Minibinder design against an Rrf2 family transcriptional regulator

The starting design is a 63-residue minibinder whose two helices, joined by an acidic loop, both lie against the target, an Rrf2 family transcriptional regulator. All structures and outcomes described here are computed predictions rather than experimental measurements.

Target sequence: MSANSRLTVATHILAWMALVARRTSDPVTSERIALSVNTNPVVIRRTLGLLAKAGLVESYRGINAGWRLTKRADAITLRDVHSALNESAPFALHPSTPNQACPVGRGIGAALGSVYDSIDDVLRRELAVTTVEDILEKTLAGR

Starting design: SSSEADELRRHYQRWKAEALRNHRRWRDDDDDDDDEDDDAAVARITRNMAEMYAIYADEILGQ

Predicted starting complex, target first:
């Protein structure tokens, strides 16, 4: 599994939106979020699109255009965010079917698949423990 | 404290300068970028930064 920062960026977006929501119900623009994250606004808009498809944020058009959380930050787990990003499991079986006359080739998918499913369950369980609110509070406490 | 306020002001100036540099760097990647001139872009970014740092001041200084 190669490292990427998509979960970090998405969590930053949601935590920042939660911080702003403490002061105003006005939608926030992707432009403002990009200034906090320090990345291209195009990346922020794409990520917000994925979060919206998962029901975690919603967009507003017109004079007061922008984005808002659809639920409280303490109701959004890192598992919810991870799922919204359509991240694949950490490990995958070989995409080609192995030689089925070979007993190793015939059995390897089931044997490793069981191990990979267990790892994926642990990952999802651990991500479910922490909310966006928890992350926000940790960032505020570190000052 | 006035020390925290001074630190926030310095951070604001550094971050604003970086935001302006990044805007110029990323302009070609943004399909929503229109015919906004440089003065309008500076004013928009400055306004956004001021509003963001007002929020940060509330959190840091307890206001």
């Amino acid at each position: 599994m190669s490292a990427n920062s998509r979960l970090t960026v998405a969590t930053h977006i949601l935590a920042w939106m939660a911080l702003v929501a403490r002061r105003t119900s006005d939608p926030v623009t992707s432009e403002r979020i990009a200034l906090s994250v320090n990345t291209n606004p195009v990346v922020i808009r794409r990520t917000l699109g994925l979060l919206a498809k998962a029901g975690l944020v919603e967009s507003y058009r017109g004079i007061n255009a922008g984005w808002r959380l659809t639920k409280r930050a303490d109701a959004i787990t890192l598992r919810d965010v991870h799922s919204a990003l359509n991240e694949s499991a950490p490990f995958a079986l070989h995409p080609s079917t192995p030689n089925q006359a070979c007993p190793v080739g015939r059995g390897i998918g089931a044997a490793l698949g069981s191990v990979y499913d267990s790892i994926d369950d642990v990952l999802r369980r651990e991500l479910a423990v922490t909310t966006v609110e928890d992350i926000l509070e940790k960032t505020l406490a570190g000052r | 404290s006035s020390s925290e306020a001074d630190e926030l002001r310095r951070h604001y100036q550094r971050w604003k300068a970086e935001a302006l540099r990044n805007h110029r760097r990323w302009r070609d990647d943004d399909d929503d970028d229109d015919d906004e001139d440089d003065d309008a872009a500076v004013a928009r970014i400055t306004r956004n930064m001021a509003e963001m740092y007002a929020i940060y001041a509330d959190e840091i200084l307890g206001q």

On binder helix 1, Trp15 hydrogen-bonds to the backbone of target Leu35, Asn22 hydrogen-bonds to target Asn38, and Trp26 rests on the target loop from Thr39 to Pro41. Helix 2 covers target Trp16, Leu19 and Leu35 and presents acidic side chains to target Arg23 and Arg32. Each step makes substitutions in the parent, the best design so far, and is compared with it.

Step 1. Arg44Val, in helix 2, leaves predicted binding about unchanged. The arginine only grazes target Glu31, and valine has no lasting contact, so there seems to be little to lose here. A salt bridge between binder Asp30 and target Arg45 also disappears without evident cost. The parent is kept.

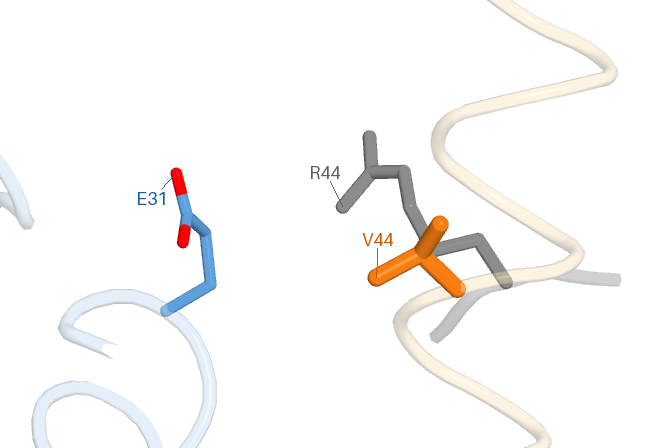
Arg44Val beside target Glu31, with the old side chain in gray, the new one in orange and the target in blue. The close-ups each come from a single predicted structure, whose polar contacts are dashed; the discussion ignores those that don't recur across predictions.

Step 2. Glu18Lys in helix 1, with Met49Arg, Glu59Asp and Ile60Ala in helix 2, is predicted to weaken binding. In the parent, Met49 lies against target Leu35, and Glu59 reaches target Leu19, Arg23 and Arg143; the other two positions hardly engage. The variant cannot be placed reliably and is dropped. Putting a charge beside a leucine or shortening the acid could hurt, but neither effect is isolated.

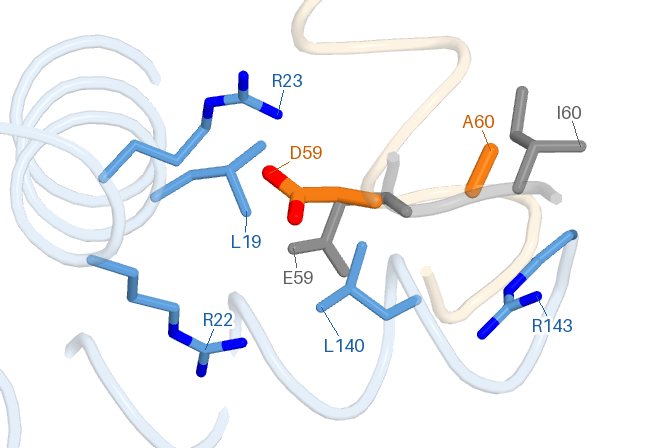
Glu59Asp and Ile60Ala with target Leu19, Arg22, Arg23, Leu140 and Arg143.

Step 3. With Trp26Thr in helix 1, predicted binding is weaker. The indole ring spreads across target Thr39, Asn40 and Pro41, a surface that threonine is probably too small to cover. The variant's placement is uncertain, and the tryptophan stays.

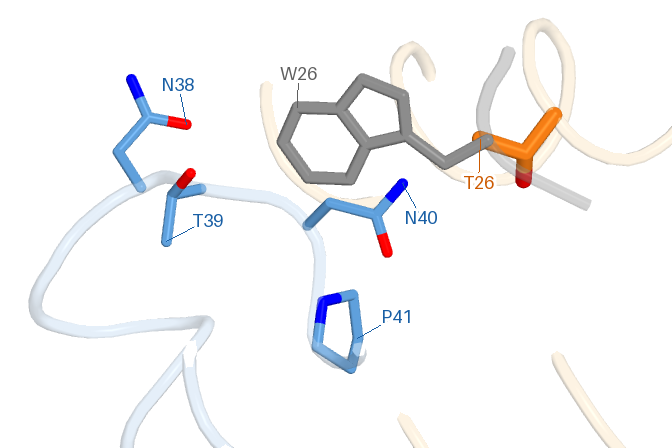
Trp26Thr laid onto the parent's pose, next to target Asn38, Thr39, Asn40 and Pro41.

Step 4. The variant with Asp32Tyr in the loop and Arg44Gln in helix 2 is predicted to bind worse and is set aside. Binder Asp32 forms a salt bridge with target Arg45, which neutral tyrosine cannot reproduce. That may matter more than the marginal contact at position 44, though there is no dependable model of the new complex to check.

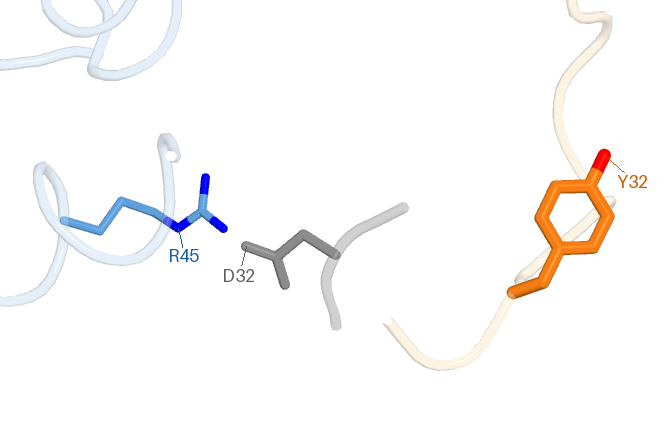
Asp32Tyr overlaid on the parent's pose, with target Arg45.

Step 5. Arg44Gln and Glu51Gln, both in helix 2, reduce predicted binding. Binder Glu51 lies along target Arg32 and pairs with its charge, whereas glutamine offers a similar shape without the charge. This is only a possible cause, since the new contacts are unresolved and Arg44Gln may also contribute. Neither substitution is kept.

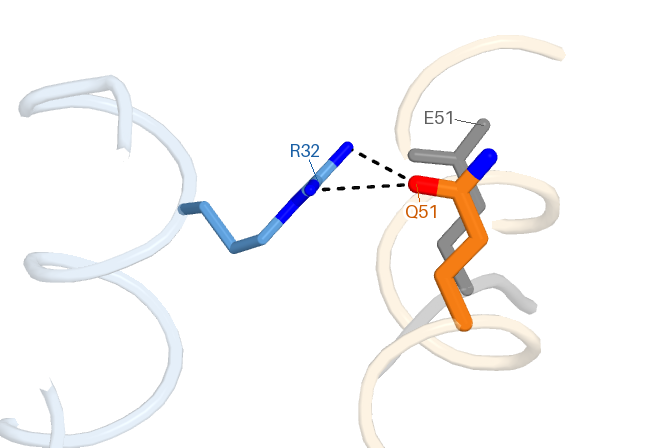
Glu51Gln next to target Arg32.

Step 6. Met52Thr, in helix 2, is predicted to weaken binding. The flexible methionine fits against target Trp16, Leu35 and Ser36. Short, branched threonine probably gives up that packing with nothing in return, although the variant has no well-defined position on the target. The parent stands.

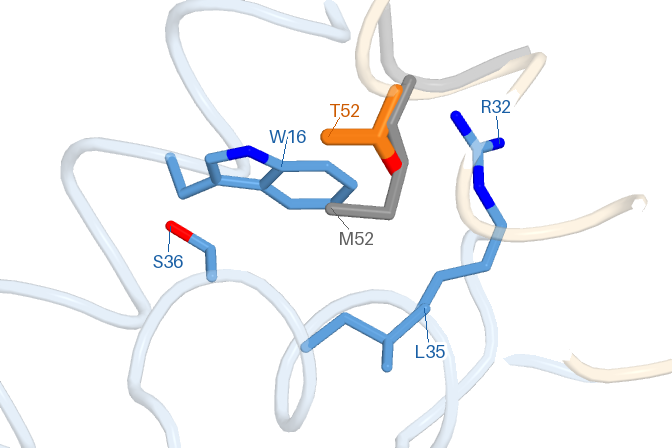
Met52Thr among target Trp16, Arg32, Leu35 and Ser36.

Step 7. Predicted binding is reduced by Arg44Glu with Asn48Asp in helix 2, and both are discarded. Binder Asn48 leans on target Arg32 and hydrogen-bonds to it. An acid might seem to suit that arginine, but target Glu31 is also close and may repel the added negative charge. The variant's geometry is too uncertain to confirm this.

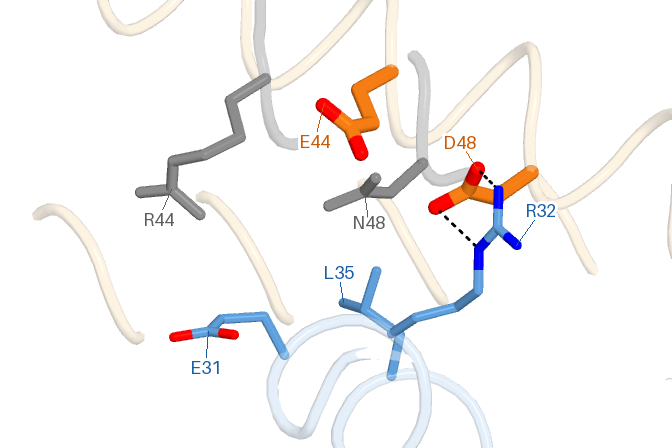
Asn48Asp and Arg44Glu with target Glu31, Arg32 and Leu35.

Step 8. Met49Val, in helix 2, makes no clear difference to predicted binding. Methionine touches target Leu35, and valine preserves the hydrophobic character in a shorter side chain. Because the variant is not placed with confidence, this is weak evidence that the position is tolerant. The parent is retained.

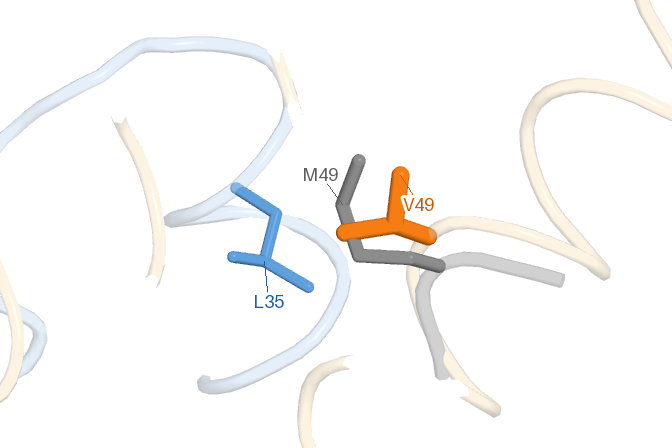
Met49Val beside target Leu35.

Step 9. Trp15Phe in helix 1 and Glu59Arg in helix 2 give weaker predicted binding and are not adopted. Phenylalanine lacks the ring NH with which tryptophan can hydrogen-bond to the backbone of target Leu35. Arginine brings positive charge to a position that pairs with target Arg23 in the parent. Either could be costly, and no reliable structure emerges to distinguish them.

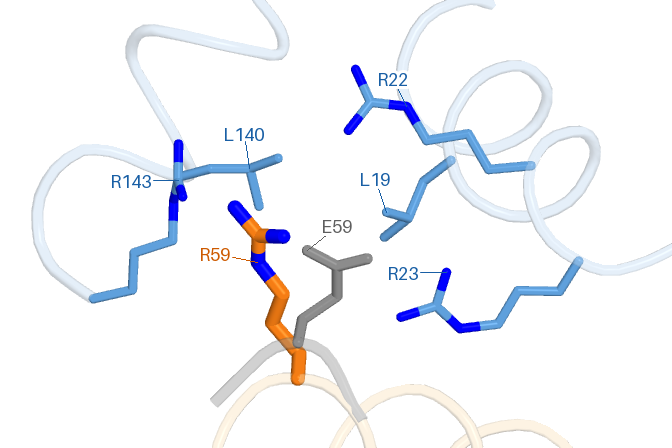
Glu59Arg with target Leu19, Arg22, Arg23, Leu140 and Arg143.

Step 10. With Glu51Ser and Glu59Met in helix 2, predicted binding is essentially the same, so the parent remains. Ser51 hydrogen-bonds to target Arg32 in place of a salt bridge, while Met59 keeps the contact with target Leu19 but loses those with Arg23 and Arg143. Binder Trp15 shifts its packing from target Asn38 to Leu35, and binder Ile55 leaves target Leu19. Both salt bridges appear dispensable when some contact survives.

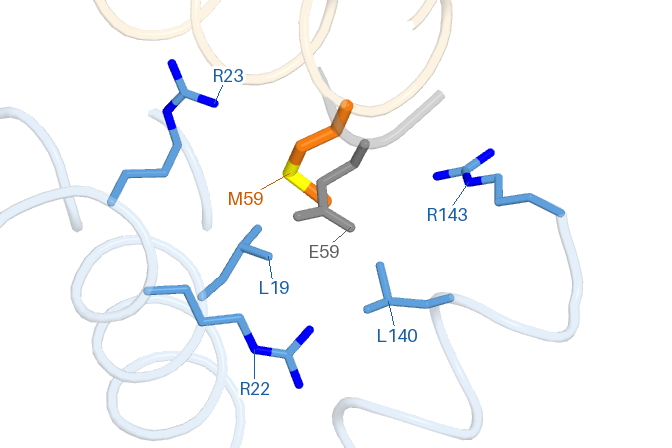
Glu59Met with target Leu19, Arg22, Arg23, Leu140 and Arg143.

Step 11. Met52Asp, in helix 2, is predicted to strengthen binding and gives a new parent. Packing against target Trp16, Leu35 and Ser36 is exchanged for a salt bridge with target Arg32. Binder Asn48 loses its hydrogen bond to that arginine, and binder Trp15 gains packing against target Leu35. Taken with Met52Thr, this suggests that a short side chain works here if it brings a compensating charge interaction.

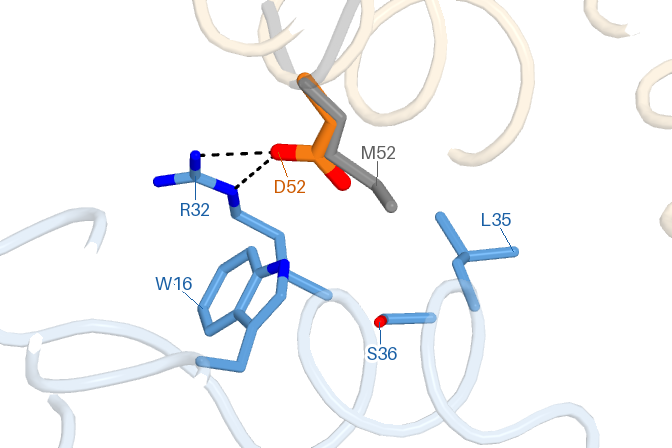
Met52Asp among target Trp16, Arg32, Leu35 and Ser36.

Step 12. Predicted binding is improved by Thr46Leu and Asn48Trp in helix 2, and both are carried forward. Where Asn48 meets only target Arg32, the broad tryptophan ring spans target Glu31, Arg32 and Leu35, although binder Met49 loses touch with that leucine. Position 46 makes no consistent contact in either form. The added packing is a likely explanation, but leucine also favors helices and may share the credit.

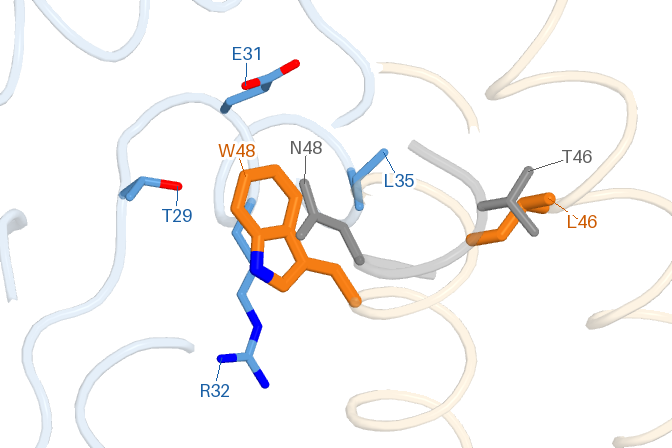
Asn48Trp and Thr46Leu with target Thr29, Glu31, Arg32 and Leu35.

Step 13. Glu4Met and Glu18Phe in helix 1, Asp32Asn in the loop and Asp58Tyr in helix 2 make predicted binding far weaker. In the parent, Glu18 hydrogen-bonds to target Asn38 and Asp58 forms a salt bridge with target Arg23; the other two have little or no contact. Removing four acids may leave a poor match for an arginine-rich site. The variant yields no trustworthy complex and is dropped.

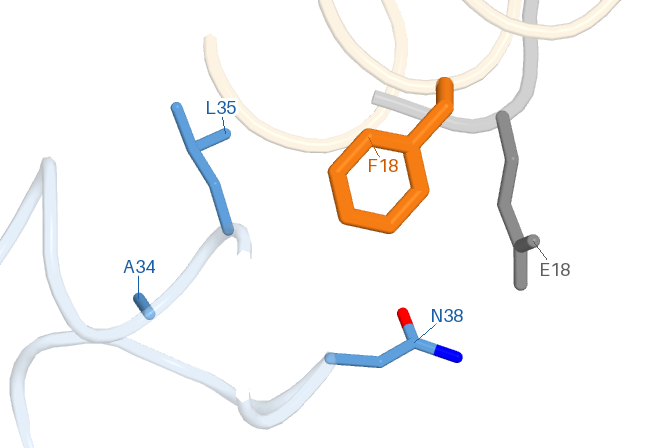
Glu18Phe near target Ala34, Leu35 and Asn38.

Step 14. The helix 2 variant Ile55Trp is predicted to bind worse. Isoleucine sits on target Leu19 and Arg23, whereas tryptophan reaches target Val20, Arg23 and Arg32. Binder Tyr56 also comes off target Leu19, so the larger ring seems to gain neighbors at the expense of a close fit around that leucine. Isoleucine is kept.

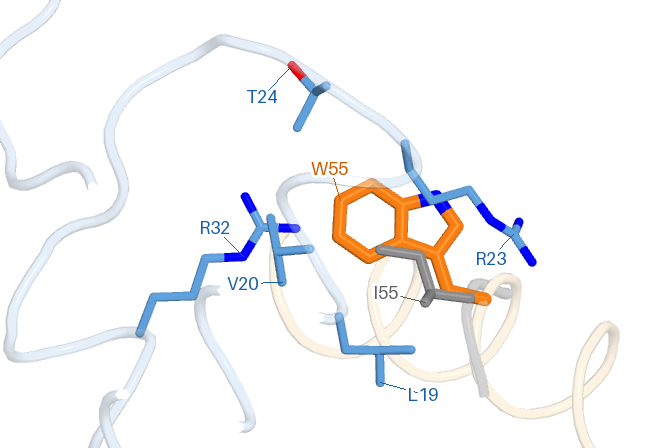
Ile55Trp with target Leu19, Val20, Arg23, Thr24 and Arg32.

Step 15. Trp26Thr, repeated in helix 1 of the current parent, again reduces predicted binding and is discarded. The contacts with target Thr39, Asn40 and Pro41 vanish, and threonine forms no stable replacement. This supports the inference that the target loop favors a broad side chain.

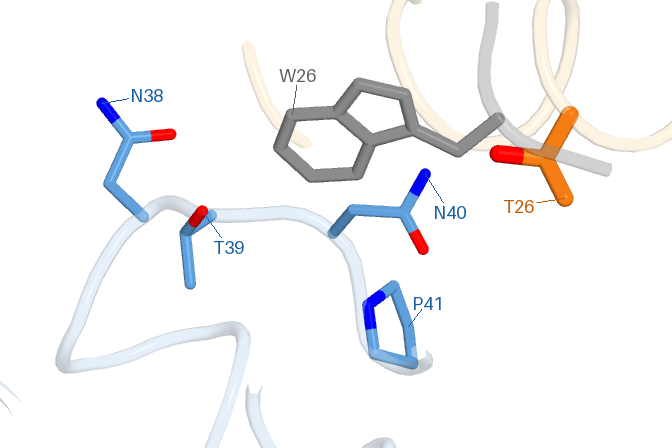
Trp26Thr beside target Asn38, Thr39, Asn40 and Pro41.

Step 16. With Ala19Met in helix 1, predicted binding is stronger, and the variant becomes the parent. Alanine scarcely reaches target Leu35, while methionine settles against both target Leu35 and Asn38. The longer, flexible side chain probably fills space that alanine leaves empty.

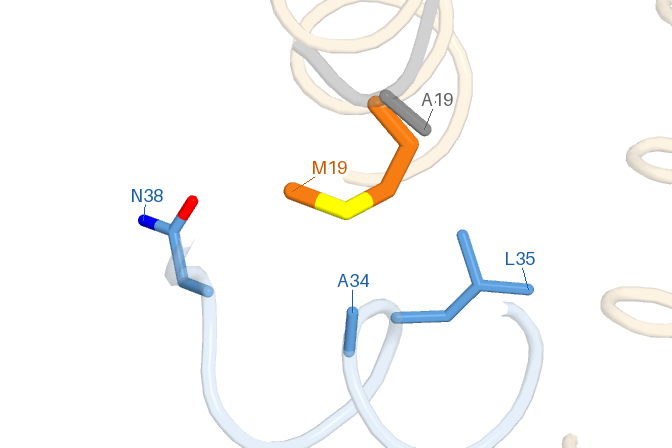
Ala19Met with target Ala34, Leu35 and Asn38.

Step 17. His23Phe and Asp29Glu in helix 1, Asp31Gly in the loop and Ile60Val in helix 2 are together predicted to strengthen binding, and all are kept. None of these positions has a persistent contact in the parent. Now Phe23 rests on target Glu31, Glu29 hydrogen-bonds to target Asn40 and Val60 meets target Arg143, while Gly31 remains unengaged. Binder Trp26, Asp30 and Ile45 gain contacts with target Ala34, Asn40 and Leu35, respectively, and binder Glu18 loses its hydrogen bond to target Asn38. The gain may come from this wider fit and cannot be assigned to one substitution.

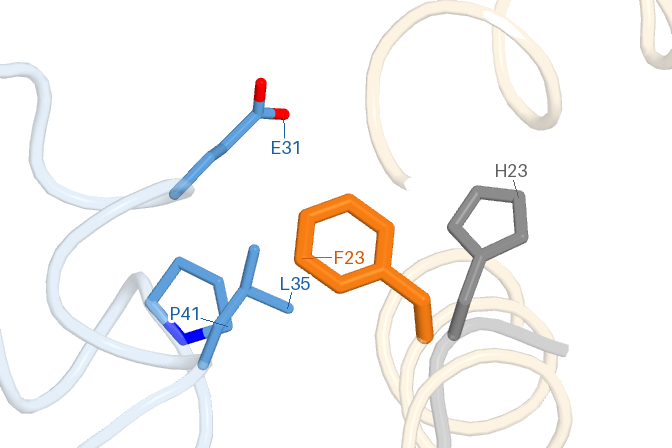
His23Phe with target Glu31, Leu35 and Pro41.

The best design overall comes from step 17 and is predicted to bind far better than the start, with a confidently modelled interface. It carries Ala19Met, His23Phe, Asp29Glu, Asp31Gly, Thr46Leu, Asn48Trp, Met52Asp and Ile60Val.

Final design: SSSEADELRRHYQRWKAEMLRNFRRWRDEDGDDDDEDDDAAVARILRWMAEDYAIYADEVLGQ

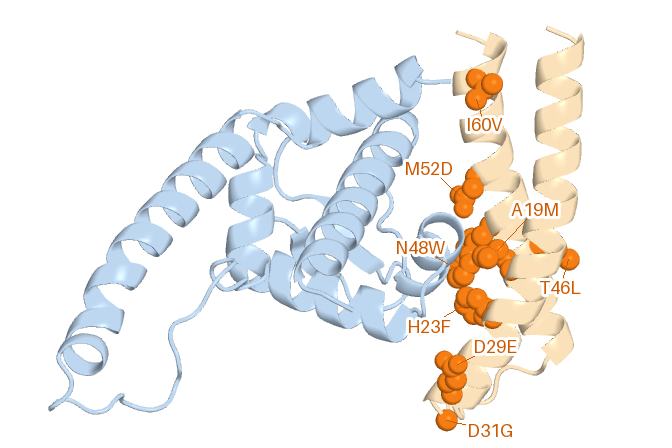
The final complex, with the target in pale blue, the binder in pale orange and side chains that differ from the start as orange spheres.

Against this target, the predictions favor large side chains around target Leu35 and the loop from Asn38 to Pro41. Binder Trp26 and Met19 have the clearest support, while Trp15, Phe23 and Trp48 are tested only in combinations. Polar groups at binder positions 22, 29 and 30 supply hydrogen bonds to the asparagines of that loop.

On binder helix 2, the predictions favor aspartate at 52 to pair with target Arg32, and a moderately sized hydrophobic residue at 55 that shares target Leu19 with binder Tyr56. Binder Asp58 and Arg44 complement target Arg23 and Glu31 in the final model, while binder positions 51 and 59 can accept some neutral replacements. The changes to avoid are threonine at 26 or 52 and tryptophan at 55, along with, less certainly, placing like charges together or stripping several acids from the binder at once.